The starting design was a nanobody modelled against Rpo11, a subunit of DNA-directed RNA polymerase, from an unclassified member of the Euryarchaeota.

Target sequence: MPVKVLQQDKTELRVRFIGESHTSLQVLRERLNSDKGVDYANYFPGHPDLDEPEFFIRTNKGVDPAKLLKKLLSDIQGDYTALKI

Starting nanobody: EVQLVESGGGLVEAGGSLRLSCVASGLTISGIMMAWFRQVPGQEREFVSHILDFLDSIYYADSVKGRFTISRDNAKNAMYLQMNELKPDDTAVYYCAADDDPDSTYVGEDGFNFWGQGTQVTVSS

Computed backbone of the complex, before any changes:
Amino acid sequence: MPVKVLQQDKTELRVRFIGESHTSLQVLRERLNSDKGVDYANYFPGHPDLDEPEFFIRTNKGVDPAKLLKKLLSDIQGDYTALKI
Amino acid sequence: EVQLVESGGGLVEAGGSLRLSCVASGLTISGIMMAWFRQVPGQEREFVSHILDFLDSIYYADSVKGRFTISRDNAKNAMYLQMNELKPDDTAVYYCAADDDPDSTYVGEDGFNFWGQGTQVTVSS
Repeated sequence: MPVKVLQQDKTELRVRFIGESHTSLQVLRERLNSDKGVDYANYFPGHPDLDEPEFFIRTNKGVDPAKLLKKLLSDIQGDYTALKI
Repeated sequence: EVQLVESGGGLVEAGGSLRLSCVASGLTISGIMMAWFRQVPGQEREFVSHILDFLDSIYYADSVKGRFTISRDNAKNAMYLQMNELKPDDTAVYYCAADDDPDSTYVGEDGFNFWGQGTQVTVSS
């Protein structure tokens, strides 16, 4: 999944997803909003013709935002794979 | 069996440099969180730095930022810590740590399930 890092520090991460559908990113938004390690997350869908969707993620102390994002993306991919059975 | 083996510690004068190595066996370090911690006897382990190749995510404790550089060589299954401008306060046993749990997001000491035996770094004035 192509991801461009726009901002990164100990507890904050801003990324742009390249080539992902709005529907797929809404699943990620929902997972971020329900994760107990997330203090605040926001989704910026961008212009529909420009394919510029971004996420901002701020985590609670001790939670690494890149590791959290990796976990959530893996969980989402695993759910799609399990449904093909 | 998973093993993390640190090396490169020693005695160095203040202002000097050392390079620590952590070689892993039984565990592929690509894609997992790796970290350095240090400990002075009688104190809790202190976070130094961590590295995750996802998004090239690297973080340093404030006390070492700008002086230490963490890196990884996945082909050698090794992690490194370049320590420059060493100070007497950097004297400690340095530990390599790994977290291979894909569900873990915590990066404090308890978030790591594999540890090396440590290598001593002593910085004299």

Residues are numbered sequentially along each chain, without an antibody numbering scheme. Every structure and every effect on binding described here was computed rather than measured.

The nanobody straddled a lysine-rich target helix bearing A66, K67, K70 and K71. From CDR1, the backbone of G31 hydrogen-bonded to target K70, and M33 lay against target D64 and K67. From CDR2, L52 and F54 rested on the helix, L55 reached target strand residues V3, V5 and L13, and H50 hydrogen-bonded to target D64. From CDR3, D99 formed a salt bridge with target K67, while T105 to V107 followed the loop leading into the helix. Each trial modified the best design so far, called the parent sequence.

The first trial combined F to D at position 54, L to Y at 55 and S to D at 57 in CDR2 with D to S at 101 in CDR3. Applied to this binder, the set was predicted to be highly detrimental to binding. No reliable pose emerged. Replacing the ring that covered target A66, L69 and K70 with a charge, and enlarging the neighbouring leucine, may have spoiled a nonpolar fit, but no substitution could be singled out.

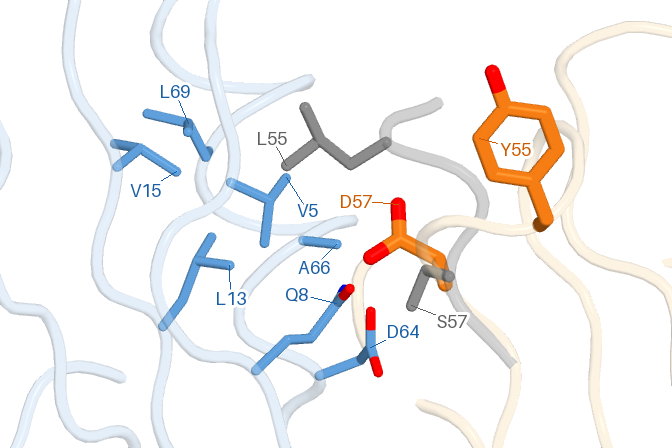
L to Y at 55 and S to D at 57, overlaid on the earlier pose near target V5, Q8, L13 and A66, with old side chains gray, new ones orange and target residues blue. These views use one predicted model apiece and draw its polar contacts as dashes; the text follows the consensus of the predictions, so the two can differ.

Under S to T at position 57 and T to Y at 105, the predicted interaction was favoured. T57 kept the serine's hydrogen bond to target Q8 and added contact with A66. Y105 preserved the backbone pairing with target D64 and the contacts with L68 and K71, while extending to V63 and K67 and hydrogen-bonding to D35 and the backbone of G37. A long ring with a polar tip seems suited to spanning helix and loop, although the substitutions were not tested separately. Both entered the parent sequence.

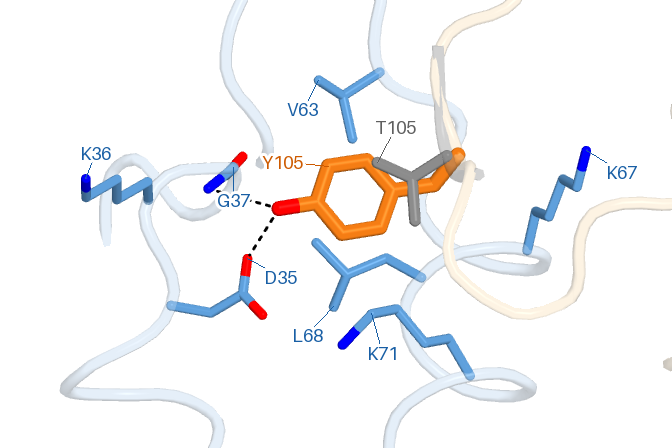
T to Y at 105, among target D35, G37, V63, K67, L68 and K71.

With D to R at position 103, in CDR3, the modelled binder appeared to bind about as tightly. The aspartate had touched target K71 while lying near the like charge of D75. Arginine formed a salt bridge with D75 but brought its own charge close to K71, plausibly trading one repulsion for another. The parent sequence was retained.

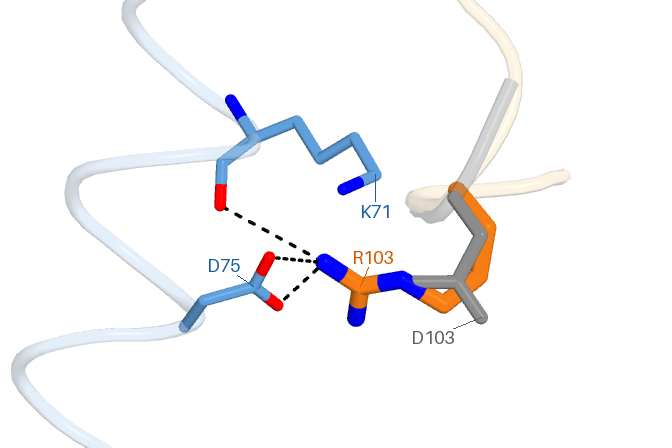
D to R at 103, beside target K71 and D75.

Next came S to N at position 104, also in CDR3, and the computed verdict was a gain. Both residues hydrogen-bonded to target K67 through the backbone, and binder L52 lost its contact with target K70, so the contacts did not explain the improvement. N104 was carried forward.

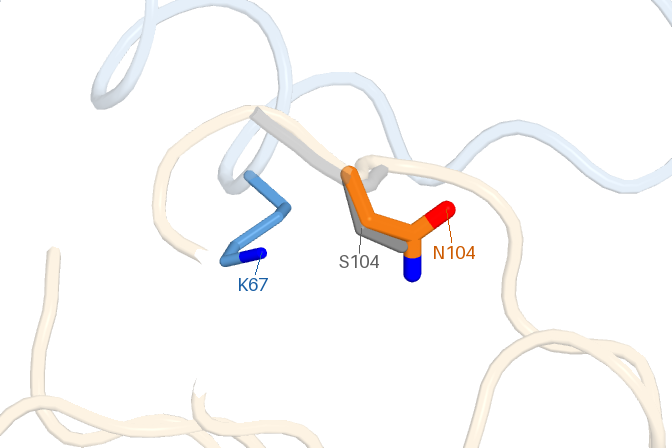
S to N at 104, beside target K67.

Together, L to N at position 55, Y to F at 59, D to S at 99 and N to I at 104 appeared to impair predicted binding severely. The variant could not be placed with confidence. It lacked both the leucine facing the target's strands and the charge paired with target K67, either of which might have mattered. None of these substitutions was kept.

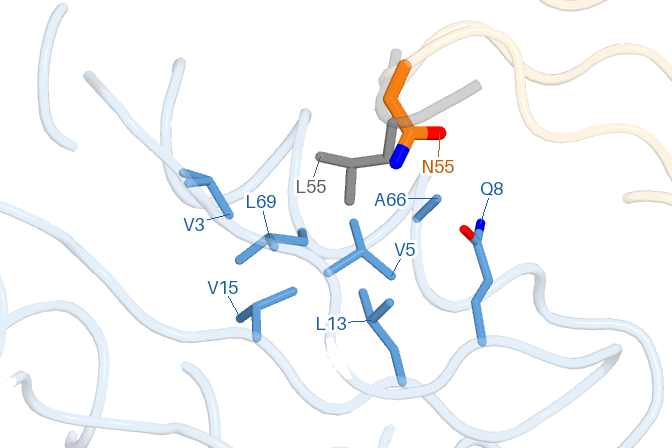
L to N at 55, overlaid on the earlier pose near target V3, V5 and L13.

In CDR3, P to Y at position 102 with D to R at 103 was predicted to be very harmful to binding. Where proline had only grazed target K71, tyrosine lay against K70 and K71, but R103 made no lasting contact, and hydrogen bonds from binder H50, D101 and Y105 disappeared. Because the arginine alone had been neutral, losing a proline that shaped the loop was a plausible cause. The pair was discarded.

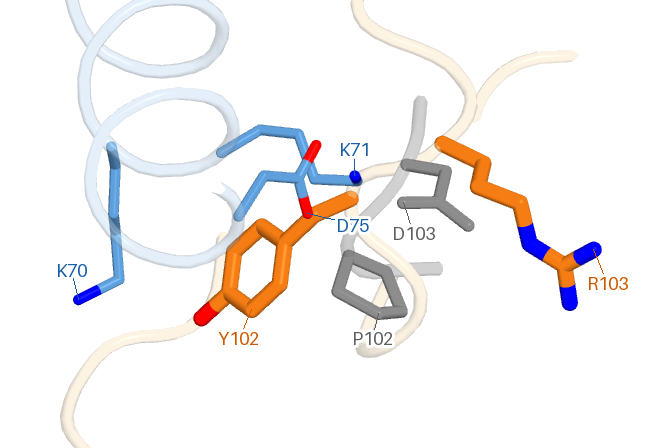
P to Y at 102 and D to R at 103, near target K70, K71 and D75.

Under M to N at position 33, in CDR1, the modelled interaction was strongly disfavoured. Methionine had lain against target D64, whereas the asparagine variant had no dependable pose. A shorter, polar side chain may have failed to fill this space or to support the adjacent binder loops. M33 stayed.

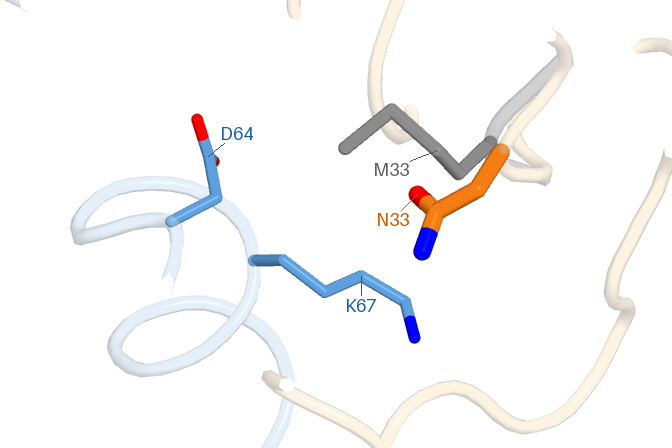
M to N at 33, overlaid on the earlier pose near target D64 and K67.

With Y to R at position 59 and D to M at 103, the binder was predicted to bind much less tightly. R59 still touched target K10, now setting one positive side chain against another, and M103 still touched target K71. Hydrogen bonds from binder H50 to target D64 and from binder D101 to target K67 were lost. Repulsion at K10 may have contributed, though it was not isolated. Neither substitution was adopted.

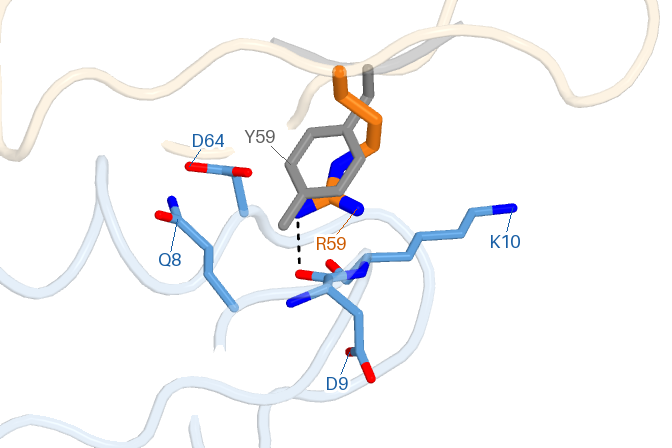
Y to R at 59, near target Q8, D9, K10 and D64.

For D to N at position 99, the computed verdict was a loss. The salt bridge to target K67 became a hydrogen bond, and binder H50 lost its bond to target D64. A new salt bridge between binder D103 and target K71 did not compensate. Since asparagine is nearly the same size as aspartate, the charge itself probably mattered, and D99 remained.

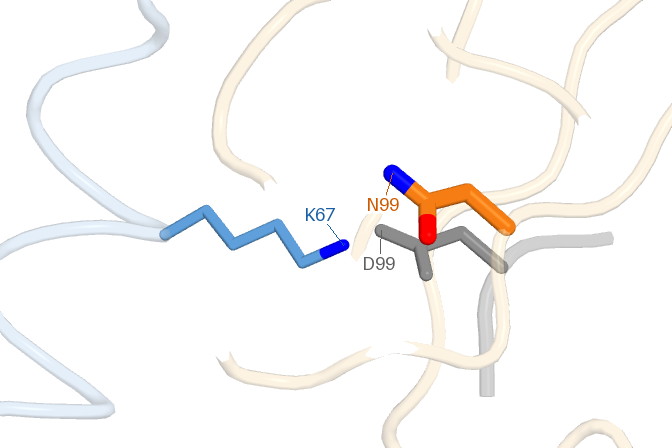
D to N at 99, beside target K67.

In CDR2, D to Q at position 56 appeared to have essentially no effect on predicted binding. Neither residue engaged the target consistently, which would explain the tolerance. The parent sequence was unchanged.

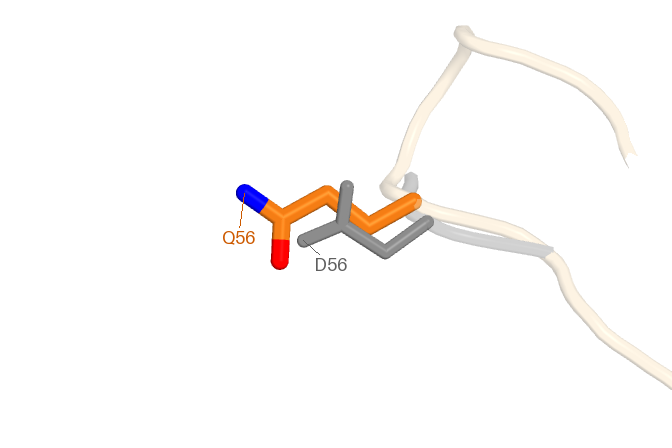
D to Q at 56, with no target residue close enough to be drawn.

In the same loop, L to Q at position 52 was predicted to be detrimental to binding. Leucine had rested against target K67, whereas glutamine hydrogen-bonded to D64. Binder L55 also lost contact with target L13, and binder T57 lost its hydrogen bond to target Q8. The new polar bond apparently did not repay these losses along CDR2, and the leucine was kept.

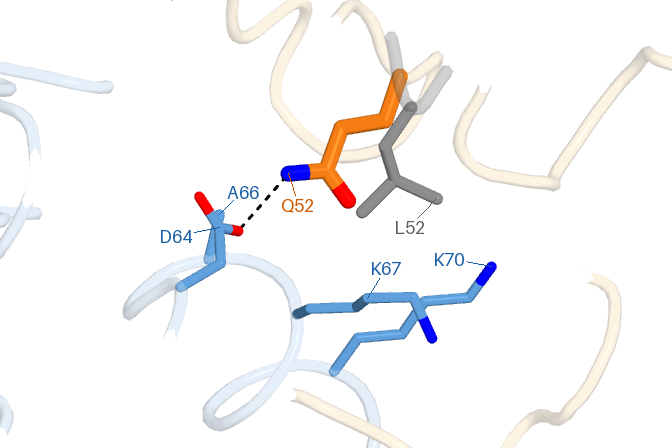
L to Q at 52, near target D64, A66, K67 and K70.

Under Y to H at position 106, in CDR3, the predicted interaction was heavily disfavoured. Histidine exchanged the tyrosine's contact with target V63 for a hydrogen bond to the backbone of G62. The adjacent binder Y105 no longer lay against target D35 or bonded to G37, suggesting that the larger ring at 106 helped to position its neighbour. Y106 was retained.

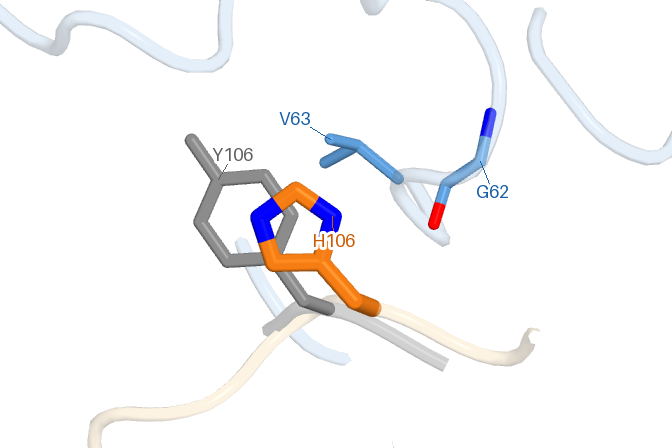
Y to H at 106, beside target G62 and V63.

With F to V at position 54 and V to N at 107, the modelled binder appeared to bind far less tightly. N107 kept the backbone pairing with target G62 and added a hydrogen bond to the backbone of K10. V54, however, reached only target K70, leaving A66 and L69 without the aromatic ring. That lost nonpolar contact was a likely contributor, although the two effects could not be separated. The variant was set aside.

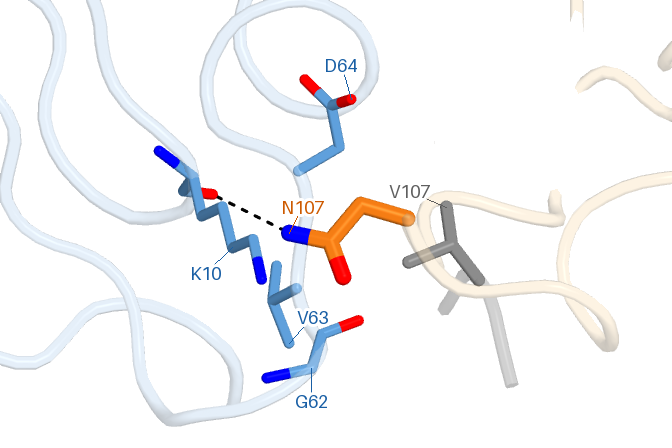
V to N at 107, near target K10, G62, V63 and D64.

For L to V at position 55, the computed verdict was a large loss. Valine still touched target V3 and V5 but fell short of L13, and binder T57 lost its hydrogen bond to target Q8. Nonpolar character alone was evidently insufficient, and the leucine's reach or shape seemed to matter. The parent sequence stood.

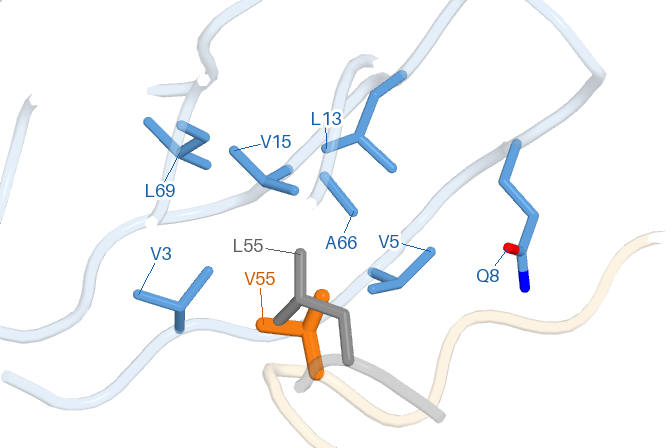
L to V at 55, near target V3, V5, Q8 and L13.

At the same position, L to N appeared to impair predicted binding. N55 had no persistent target contact, as might be expected of an amide facing a nonpolar patch, and the binder shifted. It gave up its CDR1 contacts with target K70 and D64, while binder D53 and D103 formed salt bridges with target K67 and K71. These may explain why the loss was smaller than with valine. L55 again remained.

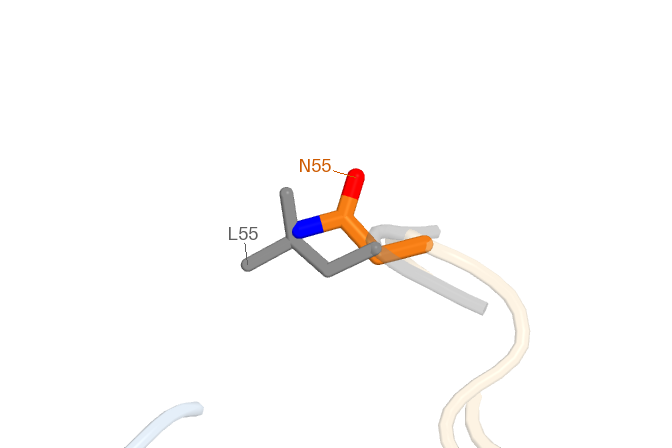
L to N at 55, with the old binder overlaid on the new pose and no target residue close enough to be drawn.

In CDR2, F to V at position 54 with Y to R at 59 was predicted to be severely detrimental to binding. No trustworthy pose was obtained. Both substitutions had appeared in earlier unfavourable pairs, consistent with a need for bulk over target L69 and a penalty for positive charge near target K10, but neither was tested alone. The pair was dropped.

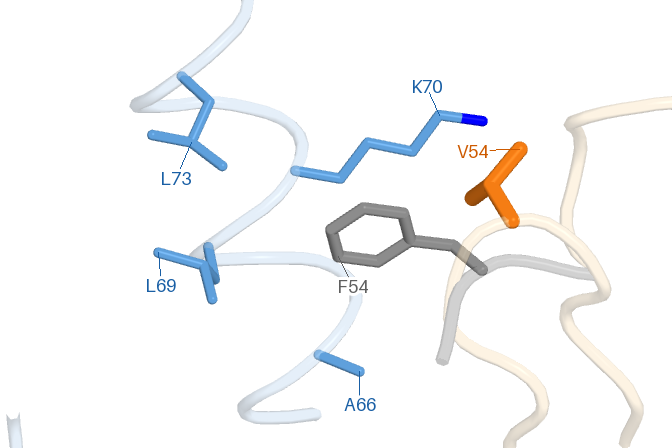
F to V at 54, overlaid on the earlier pose near target A66, L69, K70 and L73.

Under G to D at position 31, D to Q at 56, Y to H at 59 and D to R at 103, the modelled interaction was favoured. Tyrosine had touched only target K10, whereas H59 lay along Q8, D9 and K10 and hydrogen-bonded to the backbone of D9. The backbone of binder framework residue Y60 gained a bond to target K10, although binder H50 lost its bond to D64. D31 kept the backbone bond to target K70 and placed a negative charge near that lysine, while R103 again paired with target D75. Q56 and R103 had each been neutral alone, pointing to H59, D31 or the combination. All four entered the parent sequence.

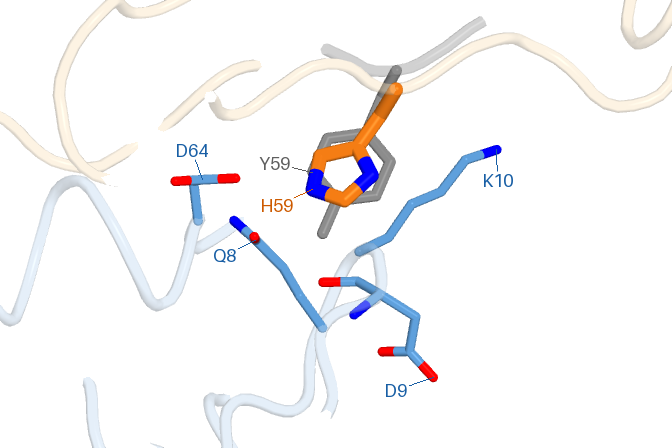
Y to H at 59, near target Q8, D9, K10 and D64.

With L to I at position 52, F to H at 54, T to I at 57 and Y to R at 105, the binder was predicted to bind much less tightly. Its placement became uncertain. The set removed the hydroxyl that bonded to target Q8, made the ring over L69 more polar and introduced a positive charge where tyrosine had lain against K67 and K71. Any of these could have contributed, and none was kept.

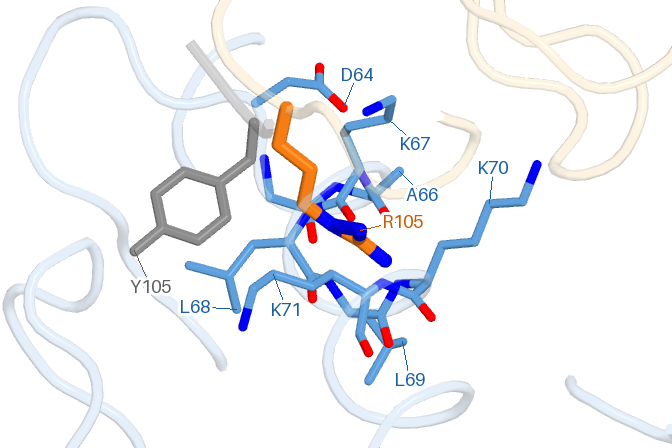
Y to R at 105, overlaid on the earlier pose near target D64, K67, L68 and K71.

For T to Y at position 57, the computed verdict was a large loss. Tyrosine replaced the hydrogen bond to target Q8 with bonds to D64 and the backbone of D9, and still touched A66. However, binder M33 lost contact with target D64, and binder Y60 lost its bond to K10. The bulky ring probably displaced its neighbours, showing that added contacts need not improve a design. T57 was retained.

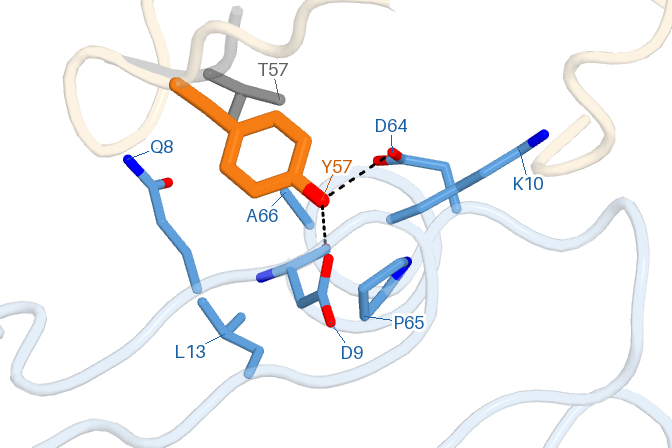
T to Y at 57, near target Q8, D9, K10, D64 and A66.

The best design was therefore the one from trial 17, which had a confidently modelled interface and was predicted to bind far better than the starting nanobody. It differed from the start in carrying D31, Q56, T57, H59, R103, N104 and Y105.

Final nanobody: EVQLVESGGGLVEAGGSLRLSCVASGLTISDIMMAWFRQVPGQEREFVSHILDFLQTIHYADSVKGRFTISRDNAKNAMYLQMNELKPDDTAVYYCAADDDPRNYYVGEDGFNFWGQGTQVTVSS

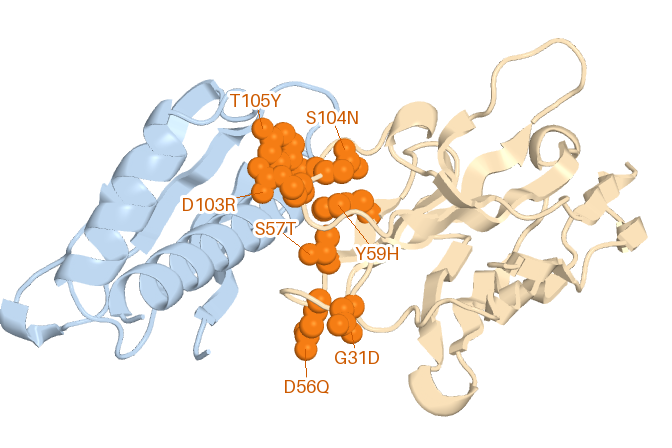
The whole final complex, with the target pale blue, the binder pale orange and the side chains that differ from the start as orange spheres.

The predictions favoured a binder that covered the target's nonpolar surface with well-fitting side chains: leucine at 55 against V3, V5 and L13, leucine at 52 against K67, methionine at 33 beside D64 and, on evidence from combined substitutions, phenylalanine at 54 over A66, L69 and K70. In CDR3 they favoured a negative charge at 99 for target K67, asparagine at 104, and tyrosines at 105 and 106, the former spanning the target's helix and D35 loop, with backbone pairing to target G62 and D64 intact. Near target Q8 to K10, the preferred designs had a small hydroxyl-bearing residue at 57 and histidine at 59, though threonine and histidine were only introduced alongside other changes. Position 56 tolerated glutamine, and 103 accepted either charge.

The predictions argued against shortening the nonpolar side chains or making them polar, neutralising D99, shrinking Y106 and crowding position 57, and less directly against arginine at 59 or replacing P102. A new hydrogen bond was generally not worth the loss of an existing close fit.